Glyoxalase, a bacterial protein that may be shown here as only one domain, poses a mixed chemical problem for a binder. Its site combines helix, strand and loop. Greasy and aromatic side chains sit close to acids, bases and exposed backbone. A binder must cover the greasy parts, which gain from being shielded from water, and still offer partners to the charged and polar groups around them. All the structures and outcomes described here were computed, and none was measured in a laboratory.

Target sequence: MKISRKDEVNLPEFSSHEEARNFFKEKYGESFMLTGTDMIDDRKIYFYSLVLDKKAFNEGQEKLQKGEPVTGFDFINSYQPIEIFEDGNIHIIH

Starting binder sequence: MNASFIEAYATMDDGKVIFVLEILFGGRYYEMTGNKISVLADDDDDDDDDEILLRLLRKGRHIVIMLEQIEEERRQQ

Predicted starting complex, target first:
Amino acid sequence: MKISRKDEVNLPEFSSHEEARNFFKEKYGESFMLTGTDMIDDRKIYFYSLVLDKKAFNEGQEKLQKGEPVTGFDFINSYQPIEIFEDGNIHIIH
Amino acid sequence: MNASFIEAYATMDDGKVIFVLEILFGGRYYEMTGNKISVLADDDDDDDDDEILLRLLRKGRHIVIMLEQIEEERRQQ
């Protein structure tokens, strides 16, 4: 389900993006999805989504794919953002 | 009034696709394109609940990333 602040404190330290990705993929399976990547201040960041509400998430994704506006809070509340850096550092948005 | 809305979309600007996130929160209108945040319409409500707003903006950044990824995949075809 959603990762709490307590859950985050108990996470192991990761030494790489691959190590962190493998940990979350093993624990959350298909709910853990790569959303995209970006370069911020010469750091590569992997943007992941932990899907919390599959119906709302899929409906929002379909609208994005069709070029339709996504409105309301159902989509933004359907996932929890997880950002993973190349060095394995993590930001979880609570 | 704490009811808010959020809207994410792609639009055309000078032949390029740009990605926009708009948030109505606390009577104020916020717009993000890439990493820039701007207030498009000022309201007389000056109460700033920065924690909730910042969460929405950070979550909304991921929607912009999703849109950018979708467009990148289209260009590679």

The starting binder was a small protein of 77 residues that used two main elements. Its first strand ran beside the target's loop: binder Ile6 and Ala8 paired backbone to backbone with target Gly72 and Val70. Its long helix lay over the target's greasy surface, with binder Ile63 and Met66 against target Leu64, Phe75 and Tyr79. Each step below made one or more replacements in the best design so far, which at the outset was this starting binder.

The first step made two replacements, Ile6→Val and Arg74→Ser. Ile6, on the first strand, paired with the backbone of target Gly72 and rested its side chain on Gly72, Phe73 and Ile76. Arg74, near the end of the helix, used its side chain to hydrogen-bond the backbone of target Gln65. The variant ranked far worse than the starting design, which was kept. The model could not place the variant reliably, so no new contacts can be read. One likely factor is that serine is much shorter than arginine and carries no charge, but the two replacements were not separated.

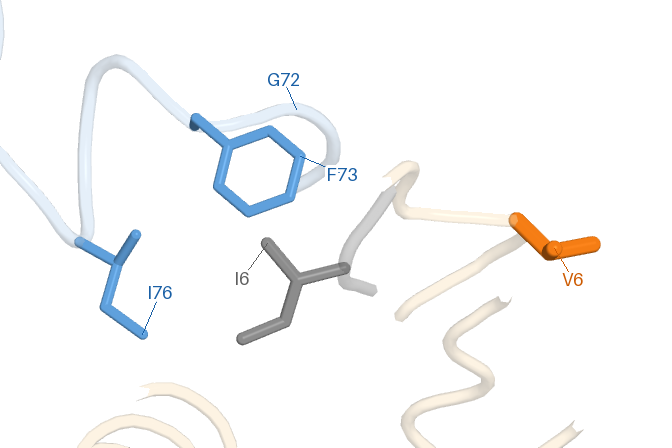
Close-up of binder Ile6→Val near target Gly72, Phe73 and Ile76, with the old side chain gray, the new one orange and the target's residues blue, the variant being laid onto the earlier design's pose. The close-ups each come from a single predicted structure, whose polar contacts are dashed; the text counts only contacts that most of the models share.

The second step combined Ser4→Leu, Ile6→Ala and Ile70→His. Ser4, in a loop, had only a marginal contact with target Phe73. Ile6 held the strand contacts just described, and Ile70, on the helix, lay against target Leu64 and Gln65. Predicted affinity was lower than for the best design so far, and the starting design stayed in place. Again no trustworthy placement emerged. Alanine offers far less greasy surface than isoleucine, which may have weakened the grip on Phe73 and Ile76, though any of the three could have contributed.

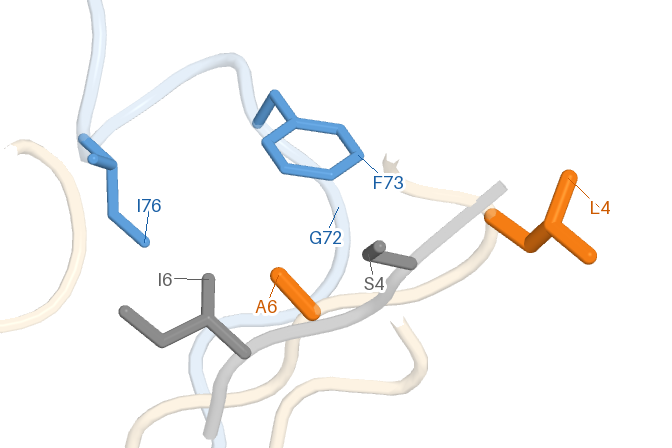
Close-up of binder Ile6→Ala and Ser4→Leu near target Gly72, Phe73 and Ile76.

Next came Gln69→Phe with Ile70→Tyr, neighbors on the helix. Gln69 had only slight contact with target Thr35 and Gly36, while Ile70 rested on Leu64 and Gln65. This pair scored below the best design so far and was dropped. The variant's position was too uncertain to show what the new rings touched. Both are bulkier than the side chains they replaced, so crowding is a possible reason, but no contacts confirm it.

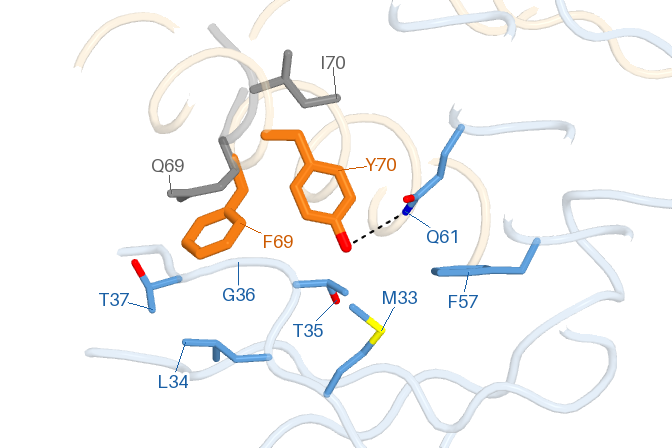
Close-up of binder Gln69→Phe and Ile70→Tyr, with target Met33, Leu34, Thr35, Gly36, Thr37, Phe57 and Gln61 drawn.

The fourth step joined Ala8→Val to Ile63→Asp. Ala8 paired through its backbone with target Val70. Ile63 sat in the middle of the helix's greasy face, against target Leu64, Phe75, Ile76 and Tyr79. The variant ranked worse, and the starting design was still the one to beat. Its pose was not reliable. Aspartate puts a negative charge where the target offers mostly greasy surface, a plausible reason for the loss, although the change at position 8 came with it.

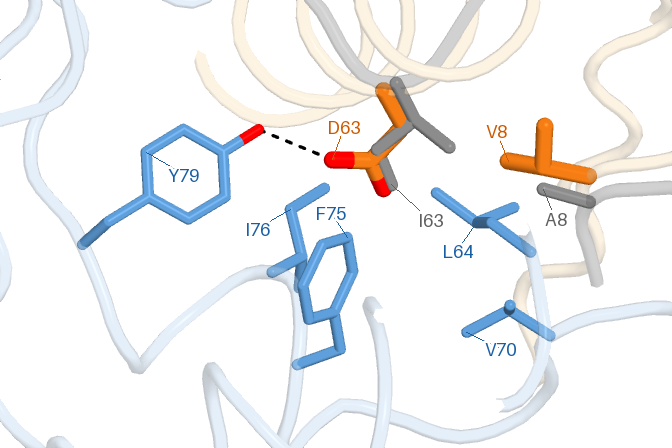
Close-up of binder Ile63→Asp and Ala8→Val, with target Leu64, Val70, Phe75, Ile76 and Tyr79 drawn.

The fifth step made two modest replacements in loops, Val39→Leu and Asp44→Glu. Each adds one carbon to the side chain and keeps its character, and neither old residue had a lasting contact with the target. The variant scored far above the starting design and became the best design so far, so both replacements were carried forward. Leu39 now lay against target Phe73, while Glu44 still had no steady partner. The whole binder had also shifted. Binder Phe19 moved onto Phe73, and Arg28 packed against target Gly67 and hydrogen-bonded its backbone, while Ile6 gave up its contacts with Gly72 and Phe73. Leucine's extra length probably helped it reach Phe73, but the pair was not tested apart.

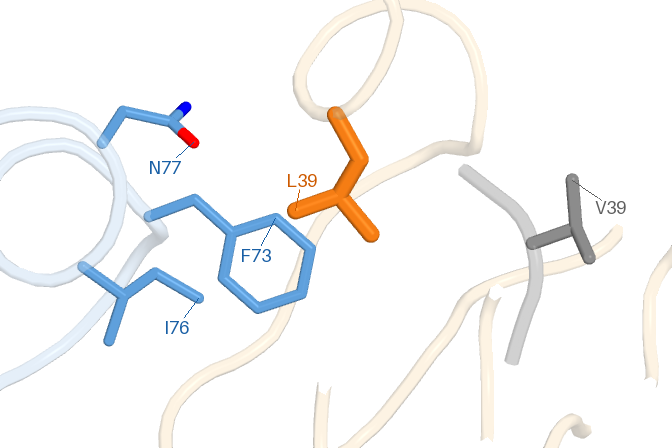
Close-up of binder Val39→Leu near target Phe73, Ile76 and Asn77, with the old binder laid onto the new pose.

From this new baseline, the sixth step introduced Met32→His, Thr33→Phe and His62→Phe. Met32, on the third strand, rested on target Val70 and Phe73, and Thr33 beside it had a marginal contact with Gly72 and Phe73. His62, on the helix, packed against target Phe47, Tyr79 and Pro81. The variant ranked far worse and was set aside. Phe62 actually touched more than histidine had, adding Thr35, Tyr48 and Glu83. But His32 and Phe33 held nothing steadily, and the binder shifted so that Phe19 and Arg28 lost their contacts. Ile6 regained Phe73, which evidently did not compensate. Histidine is more polar than methionine, so it may suit the greasy spot at Val70 and Phe73 less well.

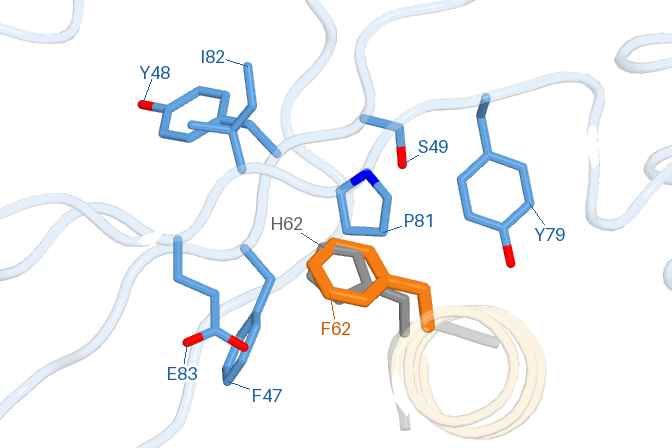
Close-up of binder His62→Phe, with target Phe47, Tyr48, Ser49, Tyr79, Pro81, Ile82 and Glu83 drawn.

The seventh step paired Tyr30→Trp with His62→Ile. Tyr30, on the third strand, lay against target Leu64, and His62 had the same three partners as before. Predicted affinity was far lower, so the best design so far was unchanged. Ile62 kept all three of those partners, so the local contacts at 62 do not explain the result. Trp30 lost Leu64, and the binder shifted again: Phe19 and Arg28 let go, while Ala3 and Ile6 moved onto Phe73. Tryptophan's larger bulk may have been hard to fit where tyrosine had been.

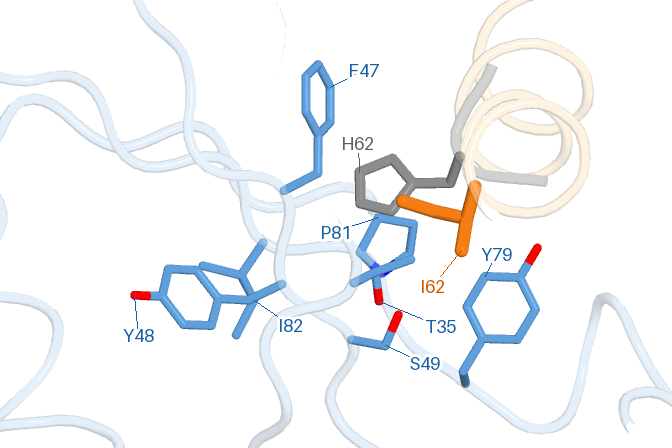
Close-up of binder His62→Ile, with target Thr35, Phe47, Tyr48, Ser49, Tyr79, Pro81 and Ile82 drawn.

The eighth step brought together Ser4→Asn, Arg28→Lys and Ile63→Val. Ser4 no longer had a steady contact. Arg28 packed on target Gly67 and bonded to its backbone, and Ile63 lay on Leu64 and Phe75. This variant ranked better than the best design so far and replaced it, with all three replacements carried forward. The edited positions themselves gained nothing: Asn4 touched nothing steadily, Lys28 kept only the packing on Gly67, and Val63 kept only Leu64. The gains were elsewhere. Binder Leu21 reached target Ile76, and His62 formed hydrogen bonds with Thr35 and Ser49. The smaller valine may have given its neighbors room to settle, but that is only an inference.

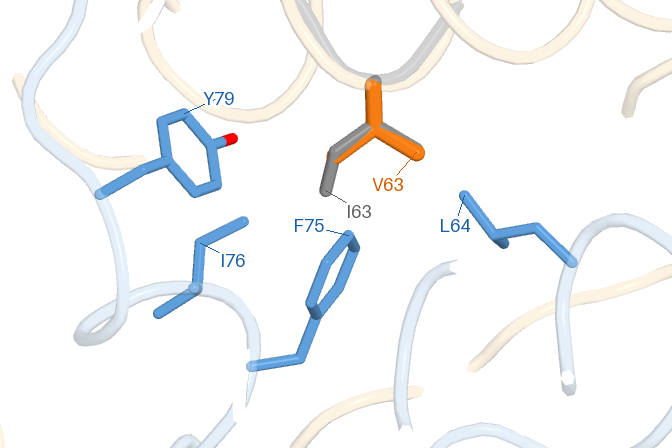
Close-up of binder Ile63→Val near target Leu64, Phe75, Ile76 and Tyr79.

The ninth step tried Ile6→Ser, Thr33→Val and His62→Ile. Ile6 now had no steady target contact, and Thr33 had only its faint touch on Gly72 and Phe73. His62 was much busier: it bonded to Thr35, Ser49 and the backbone of Tyr48, and packed on Thr35, Phe47, Tyr48, Tyr79 and Pro81. The variant scored far below the best design so far and was not kept. Its pose could not be trusted. Isoleucine's side chain cannot hydrogen-bond, so the loss of histidine's polar contacts is a reasonable suspect among the three.

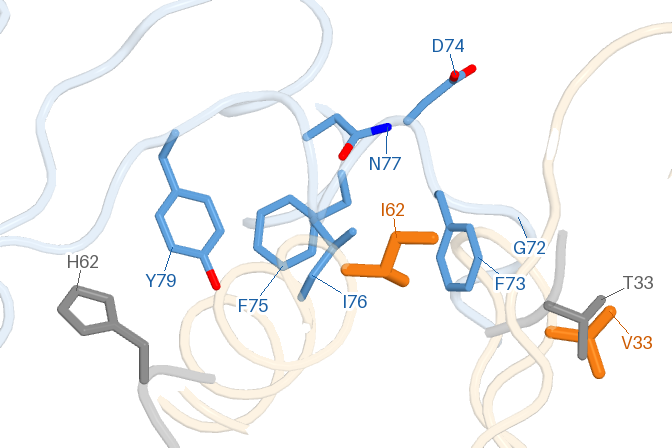
Close-up of binder His62→Ile and Thr33→Val, laid onto the earlier design's pose, with target Gly72, Phe73, Asp74, Phe75, Ile76, Asn77 and Tyr79 drawn.

The tenth step made Val20→Thr, Arg55→Ser and His62→Ile. Val20 had no lasting target contact. Arg55, early in the helix, packed on target His94 but lay close to Arg5, which carries the same charge. His62 had the rich set of contacts just listed. The result ranked far worse, and the previous best stood. Ser55 moved away from the like charge and bonded to the backbone of His94. Ile62 still packed on Thr35, Phe47, Tyr79 and Pro81 but made none of histidine's hydrogen bonds, a likely cost. The binder also shifted, with Ile6 returning to Gly72, Phe73 and Ile76 while Phe19, Leu21 and Lys28 lost their places.

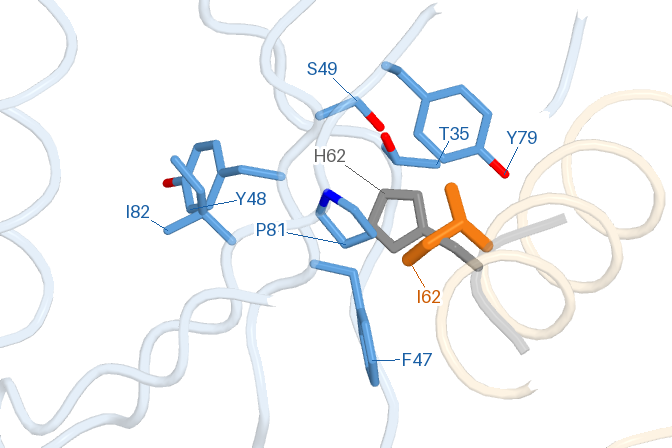
Close-up of binder His62→Ile in the variant that also carried Val20→Thr and Arg55→Ser, with target Thr35, Phe47, Tyr48, Ser49, Tyr79, Pro81 and Ile82 drawn.

The eleventh step used only Ile6→Ser and Thr33→Val, leaving His62 in place. As before, Ile6 had no steady contact and Thr33 only a weak one. Predicted affinity was again far lower, and nothing was carried forward. The step shows that losing His62 was not needed for this pair to fail. The model gave no dependable pose, and the modest contacts of the old residues do not explain so large a drop.

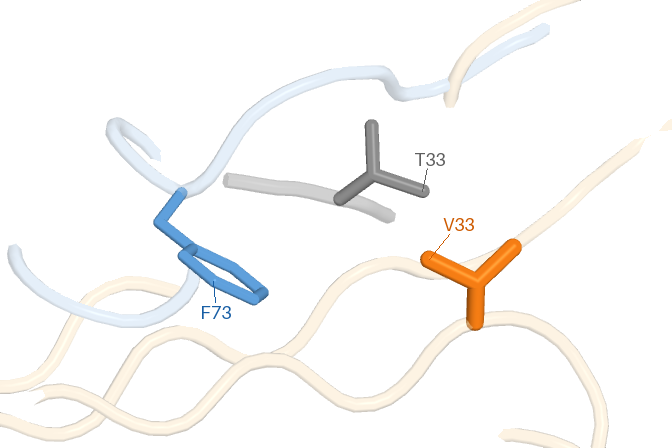
Close-up of binder Thr33→Val near target Phe73, with the variant laid onto the earlier design's pose.

The twelfth step restored three residues of the starting design: Leu39→Val, Glu44→Asp and Val63→Ile. Leu39 rested on target Phe73, Glu44 now formed a salt bridge with target Arg5, and Val63 lay on Leu64. The variant ranked worse than the best design so far, which was retained. Val39 and Asp44 both lost their partners, and binder Leu21 lost Ile76. Ile63 gained Phe75 while keeping Leu64, yet the design as a whole did not benefit. The shorter side chains at 39 and 44 probably could not reach as far.

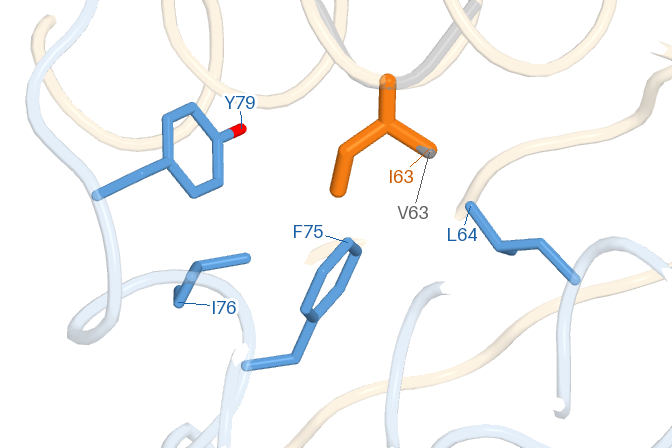
Close-up of binder Val63→Ile near target Leu64, Phe75, Ile76 and Tyr79.

The thirteenth step made Leu21→Ile, Arg58→Asn and Arg74→Tyr. Leu21, on the second strand, packed on target Ile76. Arg58, on the helix, formed a salt bridge with target Glu83 and lay on Ile93, and Arg74 held the backbone of Gln65. The variant scored far below the best design so far and was discarded. No reliable pose was found. Asparagine has no charge to pair with Glu83, which may account for part of the loss.

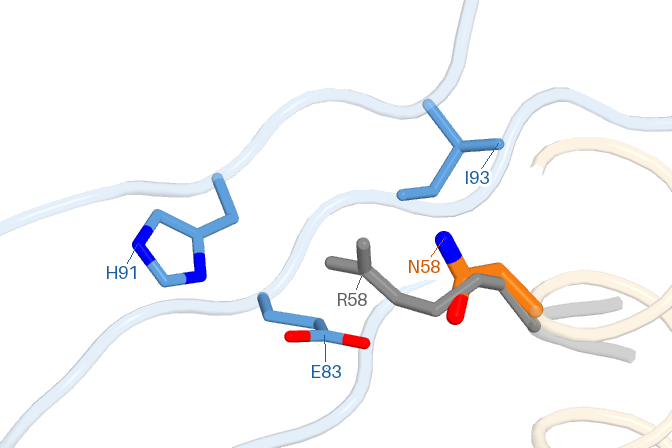
Close-up of binder Arg58→Asn near target Glu83, His91 and Ile93.

The fourteenth step combined Glu44→Gly, Arg55→Lys and Arg61→Lys. Glu44 was paired with Arg5, Arg55 sat near Arg5 and on His94, and Arg61 packed on target Phe47. The outcome ranked far worse, so the earlier design was kept. Lys55 behaved like the arginine before it, and Lys61 kept Phe47 and even gained a salt bridge with target Asp38. Gly44, with no side chain to offer Arg5, is the likelier weak point. The binder also shifted, losing Phe19, Leu21 and Lys28 from the interface as Ile6 returned to Gly72 and Phe73.

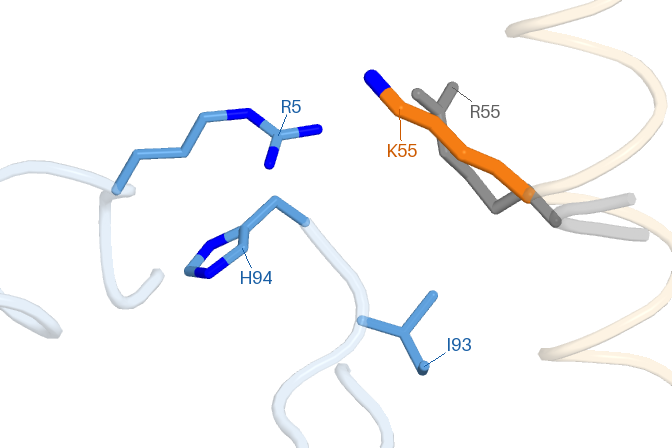
Close-up of binder Arg55→Lys near target Arg5, Ile93 and His94.

The fifteenth step introduced Thr33→Glu, Ser38→Glu and His62→Ile. Thr33 had its slight contact with Gly72 and Phe73, Ser38 hydrogen-bonded target Asn77 through its own backbone, and His62 had its many polar and packing contacts. Predicted affinity was far lower, and the variant was dropped. Its placement was unreliable. A negative charge at 33, beside greasy Phe73, may have been unwelcome, but two other replacements accompanied it.

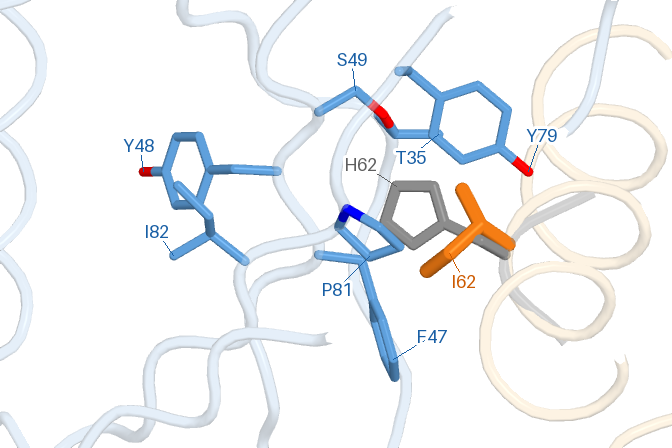
Close-up of binder His62→Ile in the variant that also carried Thr33→Glu and Ser38→Glu, with target Thr35, Phe47, Tyr48, Ser49, Tyr79, Pro81 and Ile82 drawn.

The sixteenth step made Asp47→Ser, Arg55→Gln and Ile65→Ser. Asp47, in the loop, shared a salt bridge with target Arg5, and Arg55 packed on His94. Ile65, on the helix, covered Thr35, Gly36, Asp38 and Phe47. The variant ranked far worse and left the best design so far untouched. Ser47 had no steady partner, Gln55 had only faint contacts, and Ser65 kept Phe47 alone. His62 also lost its bonds to Thr35 and to the backbone of Tyr48. Serine is small and uncharged, so it probably could neither pair with Arg5 nor cover what isoleucine had.

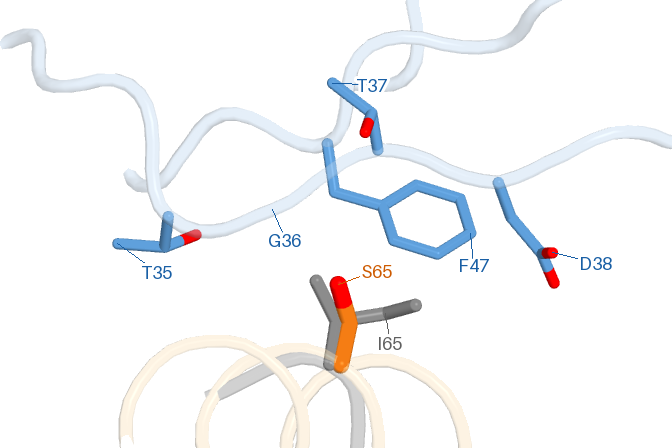
Close-up of binder Ile65→Ser, with target Thr35, Gly36, Thr37, Asp38 and Phe47 drawn.

The seventeenth step paired Phe19→Val with Thr33→Val. Phe19, on the second strand, rested on target Phe73, the same residue that Thr33 just reached. The variant scored far below the best design so far and was rejected. With no dependable pose, the new contacts are unknown. Valine is smaller than phenylalanine and has no aromatic ring, so weaker cover of Phe73 is a fair inference.

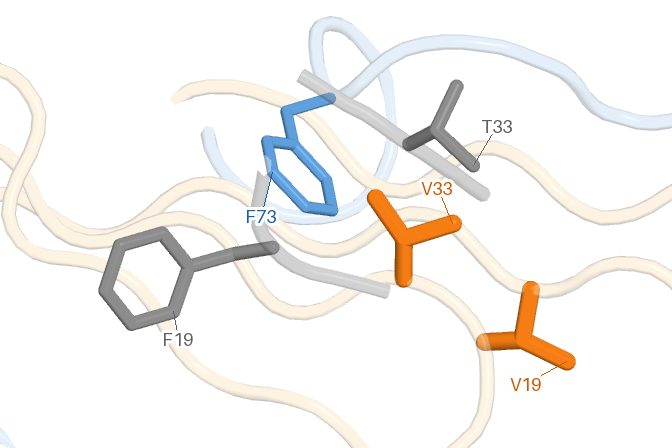
Close-up of binder Phe19→Val and Thr33→Val near target Phe73, laid onto the earlier design's pose.

The eighteenth step changed three helix residues: Arg61→Glu, His62→Met and Leu67→Asn. Arg61 packed on Phe47, His62 held its network around Thr35, Tyr48 and Ser49, and Leu67 lay on target Leu64. The result ranked far worse, and the best design so far remained. The model was unsure of the pose. Polar asparagine is a poor match for greasy Leu64, one plausible reason among several.

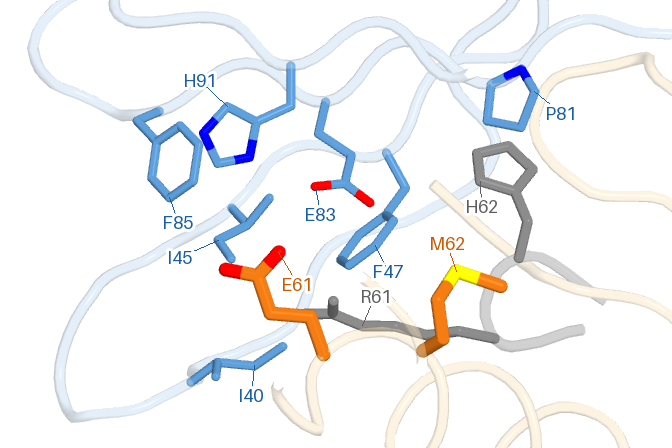
Close-up of binder His62→Met and Arg61→Glu, laid onto the earlier design's pose, with target Ile40, Ile45, Phe47, Pro81, Glu83, Phe85 and His91 drawn.

The nineteenth step made Thr33→Val and His62→Ile together. Thr33 had only its light contact with Gly72 and Phe73, while His62 had its full set of hydrogen bonds and packing. Predicted affinity was far lower than for the best design so far, and the pair was not adopted. Once more the placement was unreliable. The loss of histidine's hydrogen bonds is the more visible deficit, but neither replacement was tried alone.

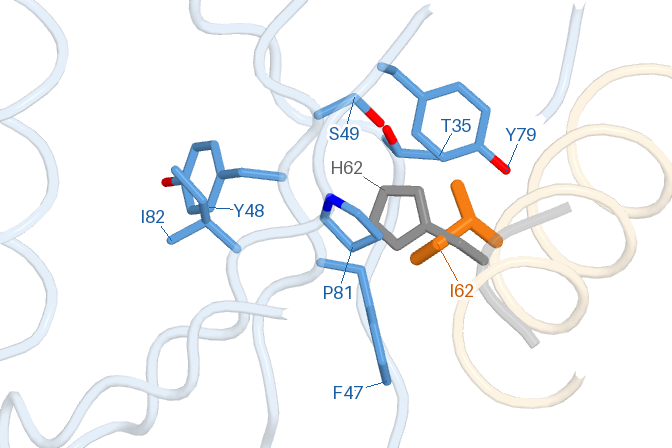
Close-up of binder His62→Ile in the variant that also carried Thr33→Val, with target Thr35, Phe47, Tyr48, Ser49, Tyr79, Pro81 and Ile82 drawn.

The overall best was therefore the design from the eighth step, which ranked far better than the starting binder. It carried Ser4→Asn, Arg28→Lys, Val39→Leu, Asp44→Glu and Ile63→Val.

Final binder sequence: MNANFIEAYATMDDGKVIFVLEILFGGKYYEMTGNKISLLADDEDDDDDDEILLRLLRKGRHVVIMLEQIEEERRQQ

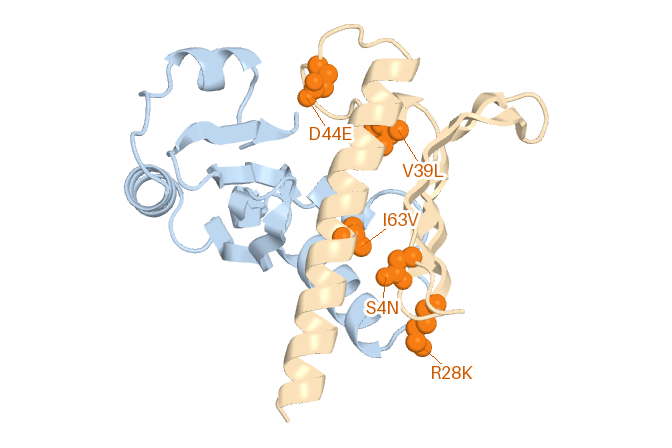
The whole final complex, with the target pale blue, the binder pale orange, and the side chains that differ from the start shown as orange spheres.

What the predictions favor for this target is greasy cover first. Target Phe73 was met by binder Phe19, Met32, Leu39 and Leu56, and target Leu64 by Tyr30, Val63, Met66, Leu67 and Ile70. These positions appear to want greasy or aromatic side chains of fitting size. At 63, valine was in the best design, isoleucine was workable, and aspartate appeared only in a design that ranked worse. At 39, leucine was favored over valine, though always alongside other changes.

Charge seems to matter at the edges. The predictions favor acids at binder 44 and 47 facing target Arg5, with glutamate at 44 making the contact that aspartate and glycine did not. They also favor arginine at 58 facing target Glu83, and arginine at 74 holding the backbone of Gln65.

Binder His62 combined packing with hydrogen bonds to Thr35, Ser49 and Tyr48. Every design that replaced it with phenylalanine, isoleucine or methionine ranked far worse, but always with other changes present. The same caution applies to Thr33, where valine, phenylalanine and glutamate all appeared in designs that fell far behind, for reasons its slight contacts do not reveal.

The things to avoid, then, are charged or polar side chains against the greasy patch, small ones where Ile65 or Phe19 gives cover, and uncharged ones opposite Arg5 or Glu83. Because almost every step mixed several replacements, these are leads to test one at a time, not settled rules.